Fitting a nanobody to a blue copper domain

How does a binder grip a surface made mostly of glycine-rich loops? This site, on a blue (type 1) copper domain-containing protein from Xanthomonadales, mixes exposed backbone with a few nonpolar side chains and several charges. A nanobody has to cover the nonpolar parts without leaving polar groups cut off from both water and partners.

Target sequence: MRFAPLLILLACALPYAAQAAEHEVIVGADGQNAYSPNLLKISAGDTVTFRQVGGFHNVSSSPGAVTTFRCGPGGCDGVGAGNGDPGGGTWQQSVMFPDAGTANYLCDVHGQSMSGTIIVNPVPVTLQSFDID

Starting nanobody: DVQLVESGGGLVQPGGSLRLSCAASGDTSNIYFTGWYRQAPGKQRELVATIDILGGIDYADSVKGRFTISRDNAKNTVYLQMNSLRPEDTAVYYCNAIKRISPRRFGMYWGQGTLVTVSS

This is the structural model for those sequences.
Amino acid sequence: MRFAPLLILLACALPYAAQAAEHEVIVGADGQNAYSPNLLKISAGDTVTFRQVGGFHNVSSSPGAVTTFRCGPGGCDGVGAGNGDPGGGTWQQSVMFPDAGTANYLCDVHGQSMSGTIIVNPVPVTLQSFDID
Amino acid sequence: DVQLVESGGGLVQPGGSLRLSCAASGDTSNIYFTGWYRQAPGKQRELVATIDILGGIDYADSVKGRFTISRDNAKNTVYLQMNSLRPEDTAVYYCNAIKRISPRRFGMYWGQGTLVTVSS
């Protein structure tokens, strides 16, 4: 008789806590010089992935943005050897937004005619109500 | 400081072909991207085909397999070969060039456009 090992998967049931979410912004969809969506609401700690599908673009945070970023096919400014210059082809780069506030951004090529806004909200109050002193 | 002139538009029946040309003159240095856009009546201008400084090429899904972009660097000219034309390809076609004007700034230049009409 051979005993097969029983694999027990222990599922940890964690309380409802805010988990960092991932969001996507499409760059250059449908032959347009545009971000899709061009208005995105996220929570502090979330990540936004910018994914270019066509055209010649980057994403460049405007002065006063709560998180500074400049990203393109060569990476992001200030992240390793990254260079946020615009370019063609397909690419993606991810930016984490640690602090609540507003981040306006645009394409360095297309200026204000190709712009977006990320609104970063504080951690939801409902999730914080589990913290009982 | 860069001028773009399109040519080759006209009236053609469905299933026909046209070849558009975009001749660049003036200061053609630092052109990183050349694209064909089109604008149908009452519609937004949309990107159709692109070629970058490294020779990378992209097409809109609606024209893939029917349109071909190419470049002749000796003539400073970009071409759009349009085959299997459909009535929905009817538009004014614009040439666009993107030029690096400083380390972090890019300028856009447009031609005046050439009309393509696809009609039975």

All structures and binding outcomes here are computed estimates, and none has been measured. Residues are numbered sequentially along each chain, not by an antibody scheme. Each mutant is built on and compared with the incumbent, the best design so far.

At the start, binder Ile98 and Phe106, in the CDR3 loop, both rest against target Phe56 and Val109, and Phe106 also meets target Pro86. What verdict would you give I98Y+F106Y?

Prediction: Unfavourable; computed binding falls sharply, and no reliable bound arrangement emerges. Tyrosine may be too bulky for the space that Ile98 fills, though the two changes are not separated here.

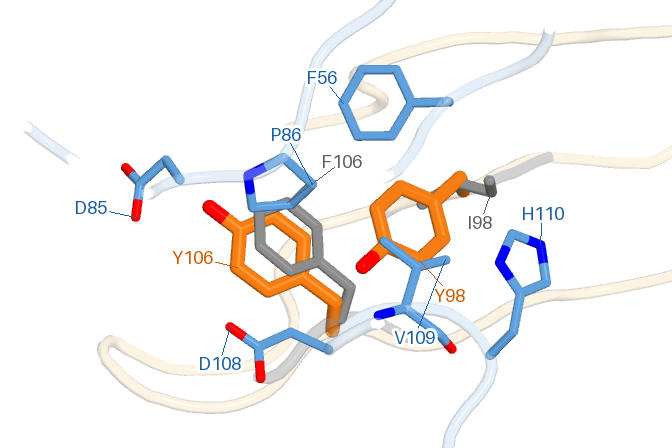
I98Y+F106Y is laid onto the incumbent's pose near target Phe56, Pro86 and Val109, with old side chains gray, new ones orange and target residues blue. The close-ups each come from a single predicted structure, whose polar contacts are dashed; the text goes by what most predictions agree on, which may be fewer bonds.

Binder Phe33, in CDR1, lies against target Gly55 and Phe56. In CDR3, Arg100 forms a salt bridge with target Asp85, and Arg104 forms one with target Asp77 while close to the like charge of target Arg70. Would F33L+R100K+R104V be a stronger or a weaker candidate?

Prediction: Much weaker, it seems, and the mutant cannot be placed with confidence. Valine cannot pair with target Asp77, which is one plausible cost among three changes.

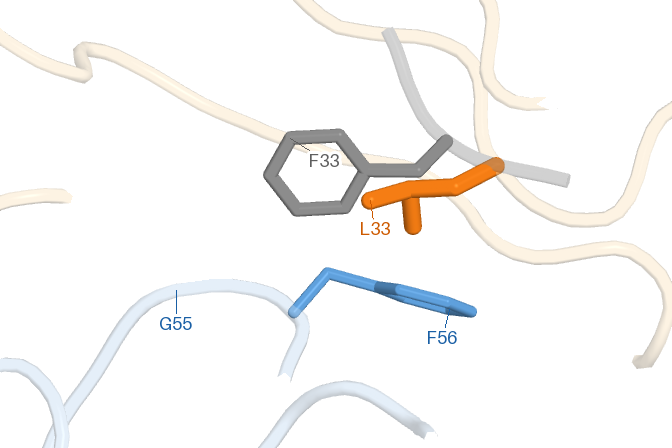
F33L is shown beside target Gly55 and Phe56.

Does F33I+R104S, replacing the same ring on target Gly55 and Phe56 and the same partner of target Asp77, strengthen binding?

Prediction: No, modelled binding gets far weaker, with no dependable pose. Serine removes any repulsion from target Arg70 but also the salt bridge, which may matter more. Isoleucine could carry its own cost.

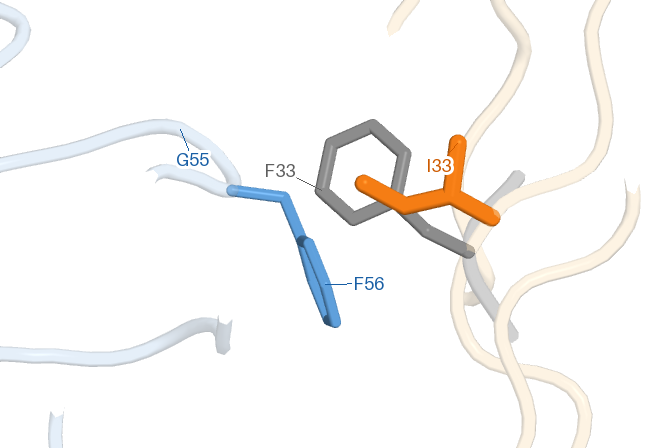
F33I is shown beside target Gly55 and Phe56.

Binder Arg100 pairs with target Asp85, while binder Phe106 covers target Phe56, Pro86 and Val109. Could R100K+F106Y boost binding?

Prediction: Yes, it likely does, and this mutant becomes the incumbent. Lysine keeps the salt bridge, tyrosine keeps the ring's contacts, and binder Arg104 now also leans on target Arg70. Preserving charge and aromatic character may allow a finer fit, though neither change can be credited alone.

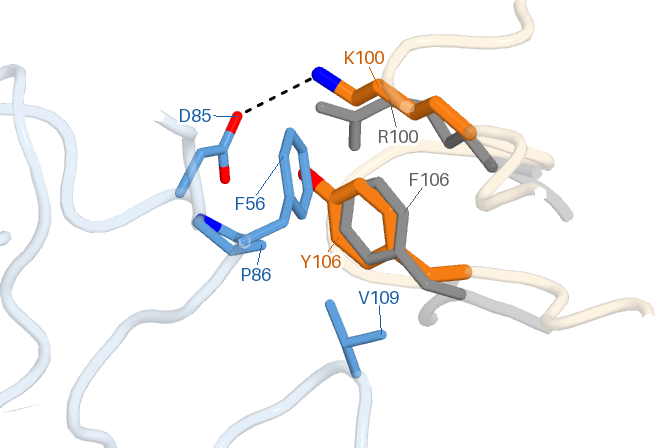
R100K+F106Y is shown with target Phe56, Asp85, Pro86 and Val109.

Binder Phe33 meets target Gly55 and Phe56, and the new Tyr106 meets target Phe56, Pro86 and Val109. What is your verdict on F33I+Y106D?

Prediction: Unfavourable; expected binding drops steeply, and the pose is uncertain. Aspartate at 106 would bring a small, charged group to a nonpolar patch, probably a poor exchange for a ring.

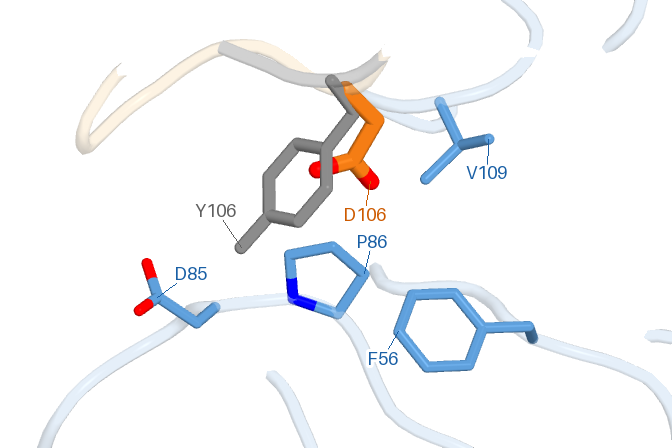
Y106D is laid onto the incumbent's pose near target Phe56, Asp85, Pro86 and Val109.

Binder Phe33, Ile98 and Tyr106 all touch target Phe56, and the last two share target Val109. Would F33I+I98V+Y106F be a stronger or a weaker candidate?

Prediction: Far weaker, it seems, with no trustworthy complex. Phenylalanine at 106 is compatible with the starting pose, so suspicion falls more on isoleucine at 33 or the shorter valine at 98.

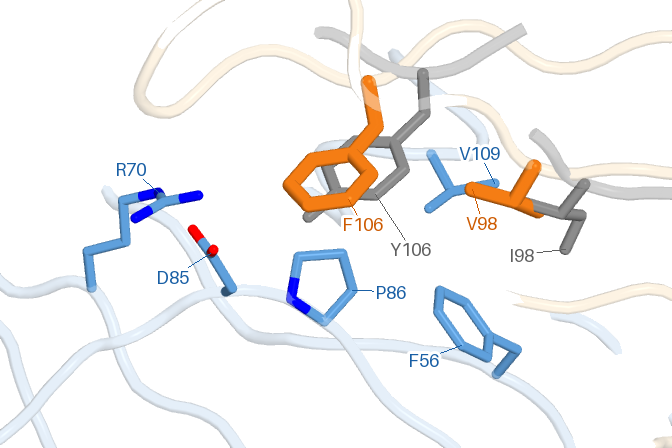
I98V+Y106F is shown with target Phe56, Pro86 and Val109.

Binder Arg104 pairs with target Asp77 and lies along target Arg70, while binder Tyr106 covers the nonpolar patch. Does R104Y+Y106D strengthen binding?

Prediction: No, computed binding is much weaker, and no clear pose results. The likely cost is giving up both a salt bridge and a ring, while adding negative charge near target Asp85.

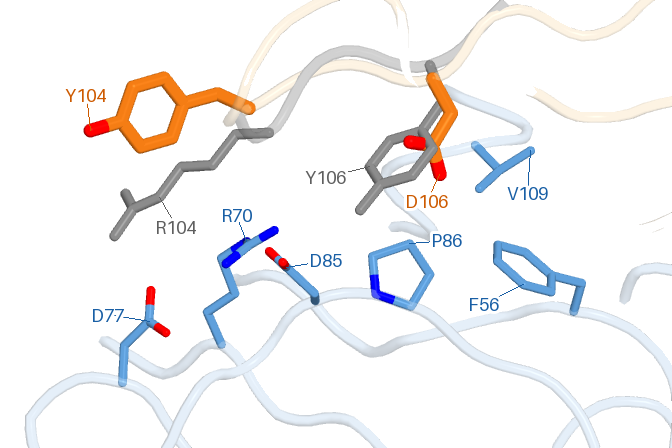
R104Y+Y106D is laid onto the incumbent's pose near target Arg70, Asp77, Pro86 and Val109.

Binder Lys100 and Arg104 pair with target Asp85 and Asp77, respectively. Could K100F+R104D boost binding?

Prediction: No, it likely reduces binding greatly, and the new contacts cannot be assigned. Neither replacement can bridge to an aspartate, and the acid at 104 may repel target Asp77.

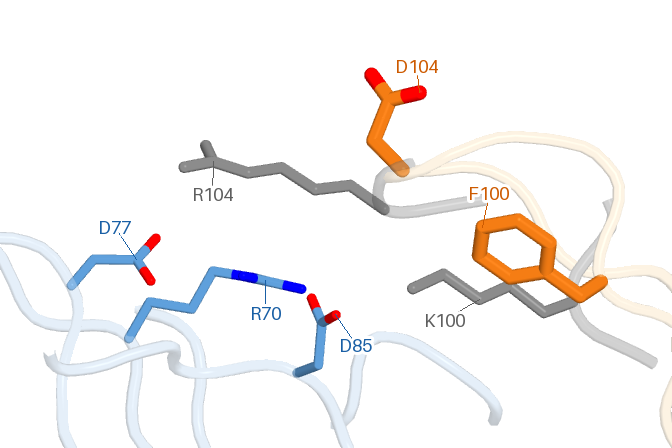
K100F+R104D is laid onto the incumbent's pose near target Arg70, Asp77 and Asp85.

Binder Tyr106 sits on target Phe56, Pro86 and Val109, and nearby Met108 rests against target His110. How would you judge Y106G+M108N?

Prediction: Unfavourable; modelled binding goes far down, without a settled pose. Glycine leaves no side chain to cover the patch and may loosen CDR3. The part played by asparagine is unclear.

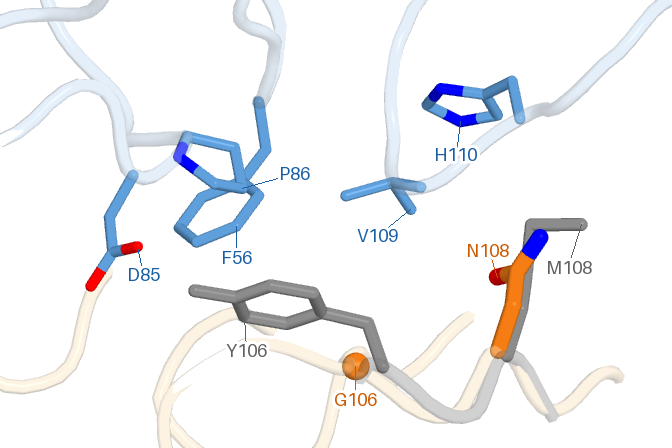
Y106G+M108N is laid onto the incumbent's pose near target Phe56, Pro86, Val109 and His110.

Would F33H+I98F+Y106R, which alters the binder side chains grouped around target Phe56, make a stronger or a weaker candidate?

Prediction: Much weaker, it seems, with no reliable placement. A ring at 98 may crowd the interface, and arginine at 106 may suit the nonpolar patch poorly.

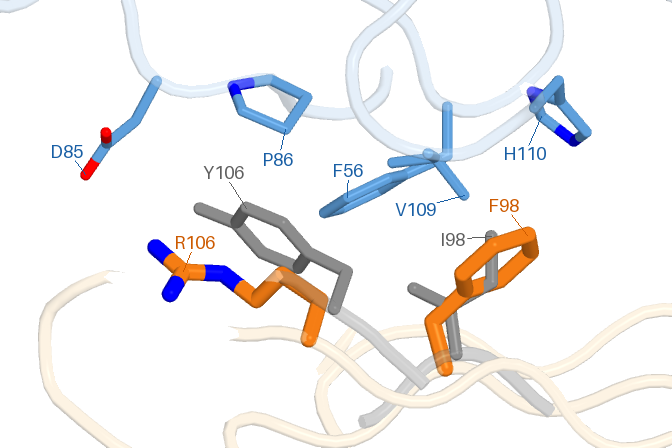
I98F+Y106R is laid onto the incumbent's pose near target Phe56, Pro86 and Val109.

In CDR1, binder Tyr32 and Phe33 both contact target Phe56, and Phe33 also reaches target Gly55. Does Y32G+F33L strengthen binding?

Prediction: No, expected binding is far weaker, and the complex is poorly defined. Glycine may leave the loop too flexible, or branched leucine may fit badly.

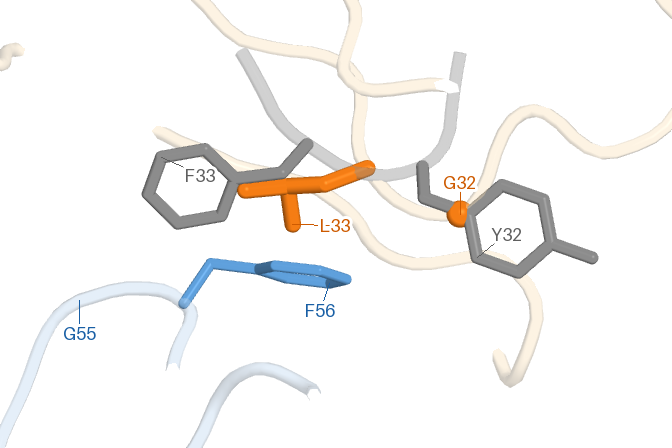
Y32G+F33L is shown beside target Gly55 and Phe56.

Binder Phe33 still lies on target Gly55 and Phe56, and binder Arg104 on target Arg70 and Asp77. Could F33L+R104Y boost binding?

Prediction: No, a large loss is likely, again without a credible pose. Every mutant lacking Arg104 fares badly, which suggests that its salt bridge matters, although each carries other changes too.

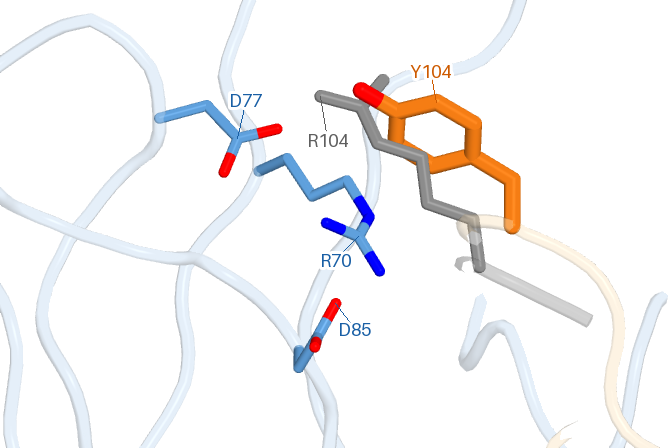
R104Y is shown with target Arg70, Asp77 and Asp85.

Binder Tyr32 touches target Phe56, and binder Met108 touches target His110. What verdict would you give Y32E+M108E?

Prediction: Favourable; computed binding goes up, and both changes join the incumbent. Glu32 still contacts target Phe56, so that contact needs no ring. Glu108 forms a hydrogen bond with target His110, and this polar match plausibly contributes to the gain.

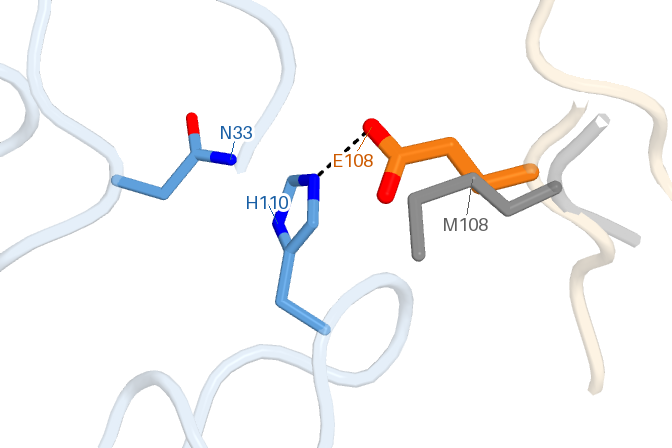
M108E is shown with target Asn33 and His110.

Binder Asp58, in CDR2, only grazes target Gly89, while binder Ile98 fits against target Phe56 and Val109. Would D58R+I98L be a stronger or a weaker candidate?

Prediction: Far weaker, it seems. Arg58 hydrogen bonds to the backbone of target Val53 and rests on target Gly89, and Leu98 keeps isoleucine's partners, but binder Glu32 loses contact with target Phe56. The contacts do not readily explain so large a fall; the new shapes may shift how the binder sits.

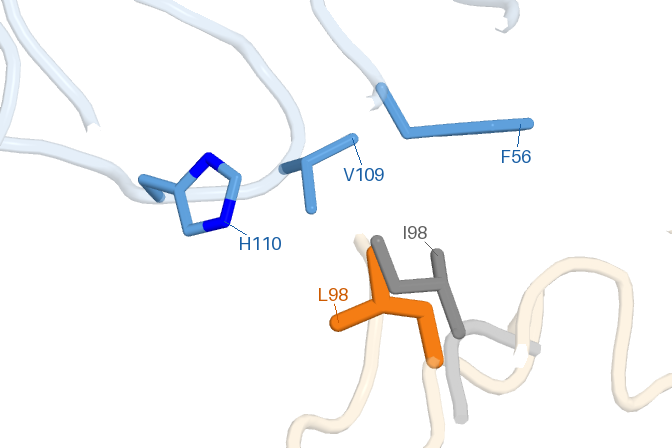
I98L is shown with target Phe56, Val109 and His110.

In the incumbent, Phe33 touches target Gly55, Phe56 and Gly88. In CDR2, binder Gly56 has no lasting contact, and binder Asp58 skims target Gly89. Does F33D+G56N+D58S strengthen binding?

Prediction: Yes, modelled binding strengthens greatly, and all three changes are carried forward. Asp33 touches only target Phe56, Asn56 meets target Gly88, and Ser58 meets target Gly54. The binder's unchanged Asp52 now contacts target Phe56 and Gly88 and hydrogen bonds to the latter's backbone, while binder Tyr106 leaves target Phe56. Smaller side chains at 33 and 58 may let CDR2 approach the glycine-rich loops, where backbone is easy to reach, but the credit belongs to the set.

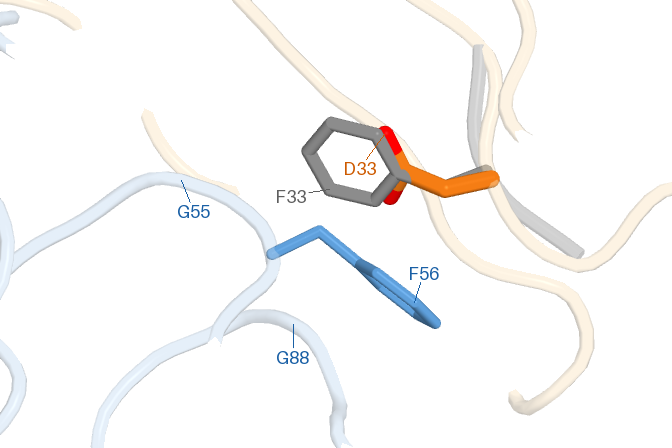
F33D is shown with target Gly55, Phe56 and Gly88.

Binder Glu32 touches target Phe56, binder Asn56 touches target Gly88, and binder Asp52 engages both. Could E32T+D52E+N56A boost binding?

Prediction: No, it likely reduces binding sharply. Thr32 and Glu52 keep the old contacts, including the backbone hydrogen bond, whereas Ala56 has no steady partner. That loss may not explain the whole drop, and the longer glutamate could strain a close fit.

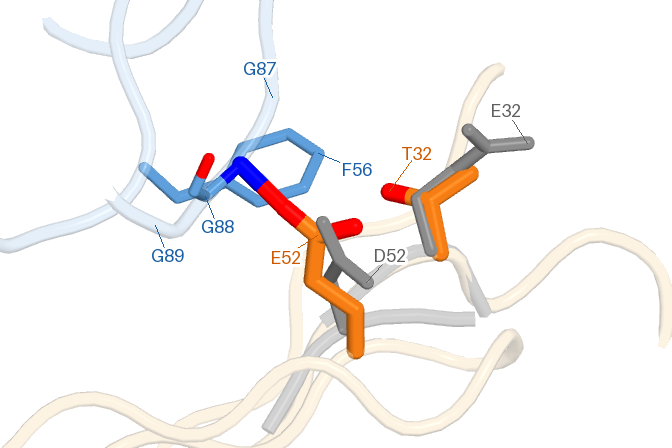
E32T+D52E is shown with target Phe56, Gly87, Gly88 and Gly89.

Binder Glu32 rests on target Phe56, while binder Gly107, in CDR3, makes no consistent contact. What is your verdict on E32L+G107R?

Prediction: Neutral; expected binding is about flat, and the incumbent stays. Leu32 keeps the contact with target Phe56, and Arg107 finds no regular partner. This suggests that a negative charge at 32 is dispensable.

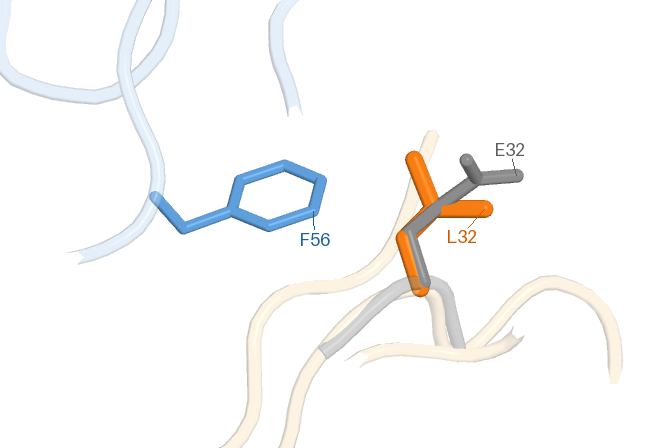
E32L is shown beside target Phe56.

Binder Ile57, in CDR2, brushes target Gly89, and binder Lys100 pairs with target Asp85. Would I57V+K100T be a stronger or a weaker candidate?

Prediction: Weaker, it seems. Val57 keeps the same faint contact, but Thr100 has no steady hold on the target. The lost salt bridge is the likelier cause, since threonine is short and uncharged.

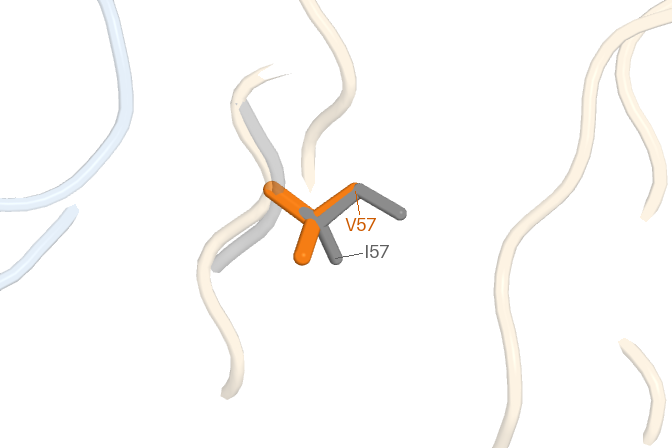
I57V is shown, with no target residue close enough to be drawn.

The best design overall carries Y32E+F33D+G56N+D58S+R100K+F106Y+M108E. It is predicted to bind far better than the start, and its interface is modelled with confidence.

Final nanobody: DVQLVESGGGLVQPGGSLRLSCAASGDTSNIEDTGWYRQAPGKQRELVATIDILGNISYADSVKGRFTISRDNAKNTVYLQMNSLRPEDTAVYYCNAIKKISPRRYGEYWGQGTLVTVSS

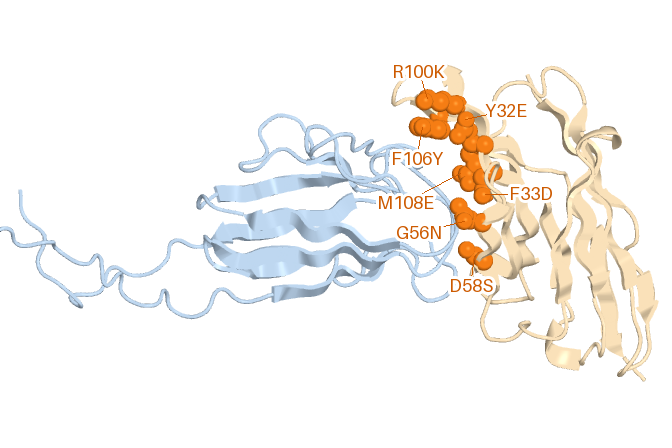
The final complex is shown with the target pale blue, the binder pale orange and the side chains that differ from the start as orange spheres.

The predictions favour a nonpolar centre in CDR3 with charged partners around it. That means isoleucine at binder position 98 against target Phe56 and Val109, and an aromatic ring at 106, where the final tyrosine meets target Pro86, Asp108 and Val109. They favour positive side chains at binder positions 100 and 104 for target Asp85 and Asp77, and glutamate at 108 for target His110. In the framework, binder Arg45 and Leu47 add hydrogen bonds involving backbone, to target Gln32 and Gly31.

Against the glycine-rich loops, they favour a compact polar set of binder Asp33, Asp52, Asn56 and Ser58, while position 32 accepts glutamate or leucine. They disfavour mutants that reshape Ile98, remove the ring at 106, give up either salt bridge, or put leucine, isoleucine or histidine at 33. Because every mutant combines changes, these preferences are better supported as combinations than as rules for single positions.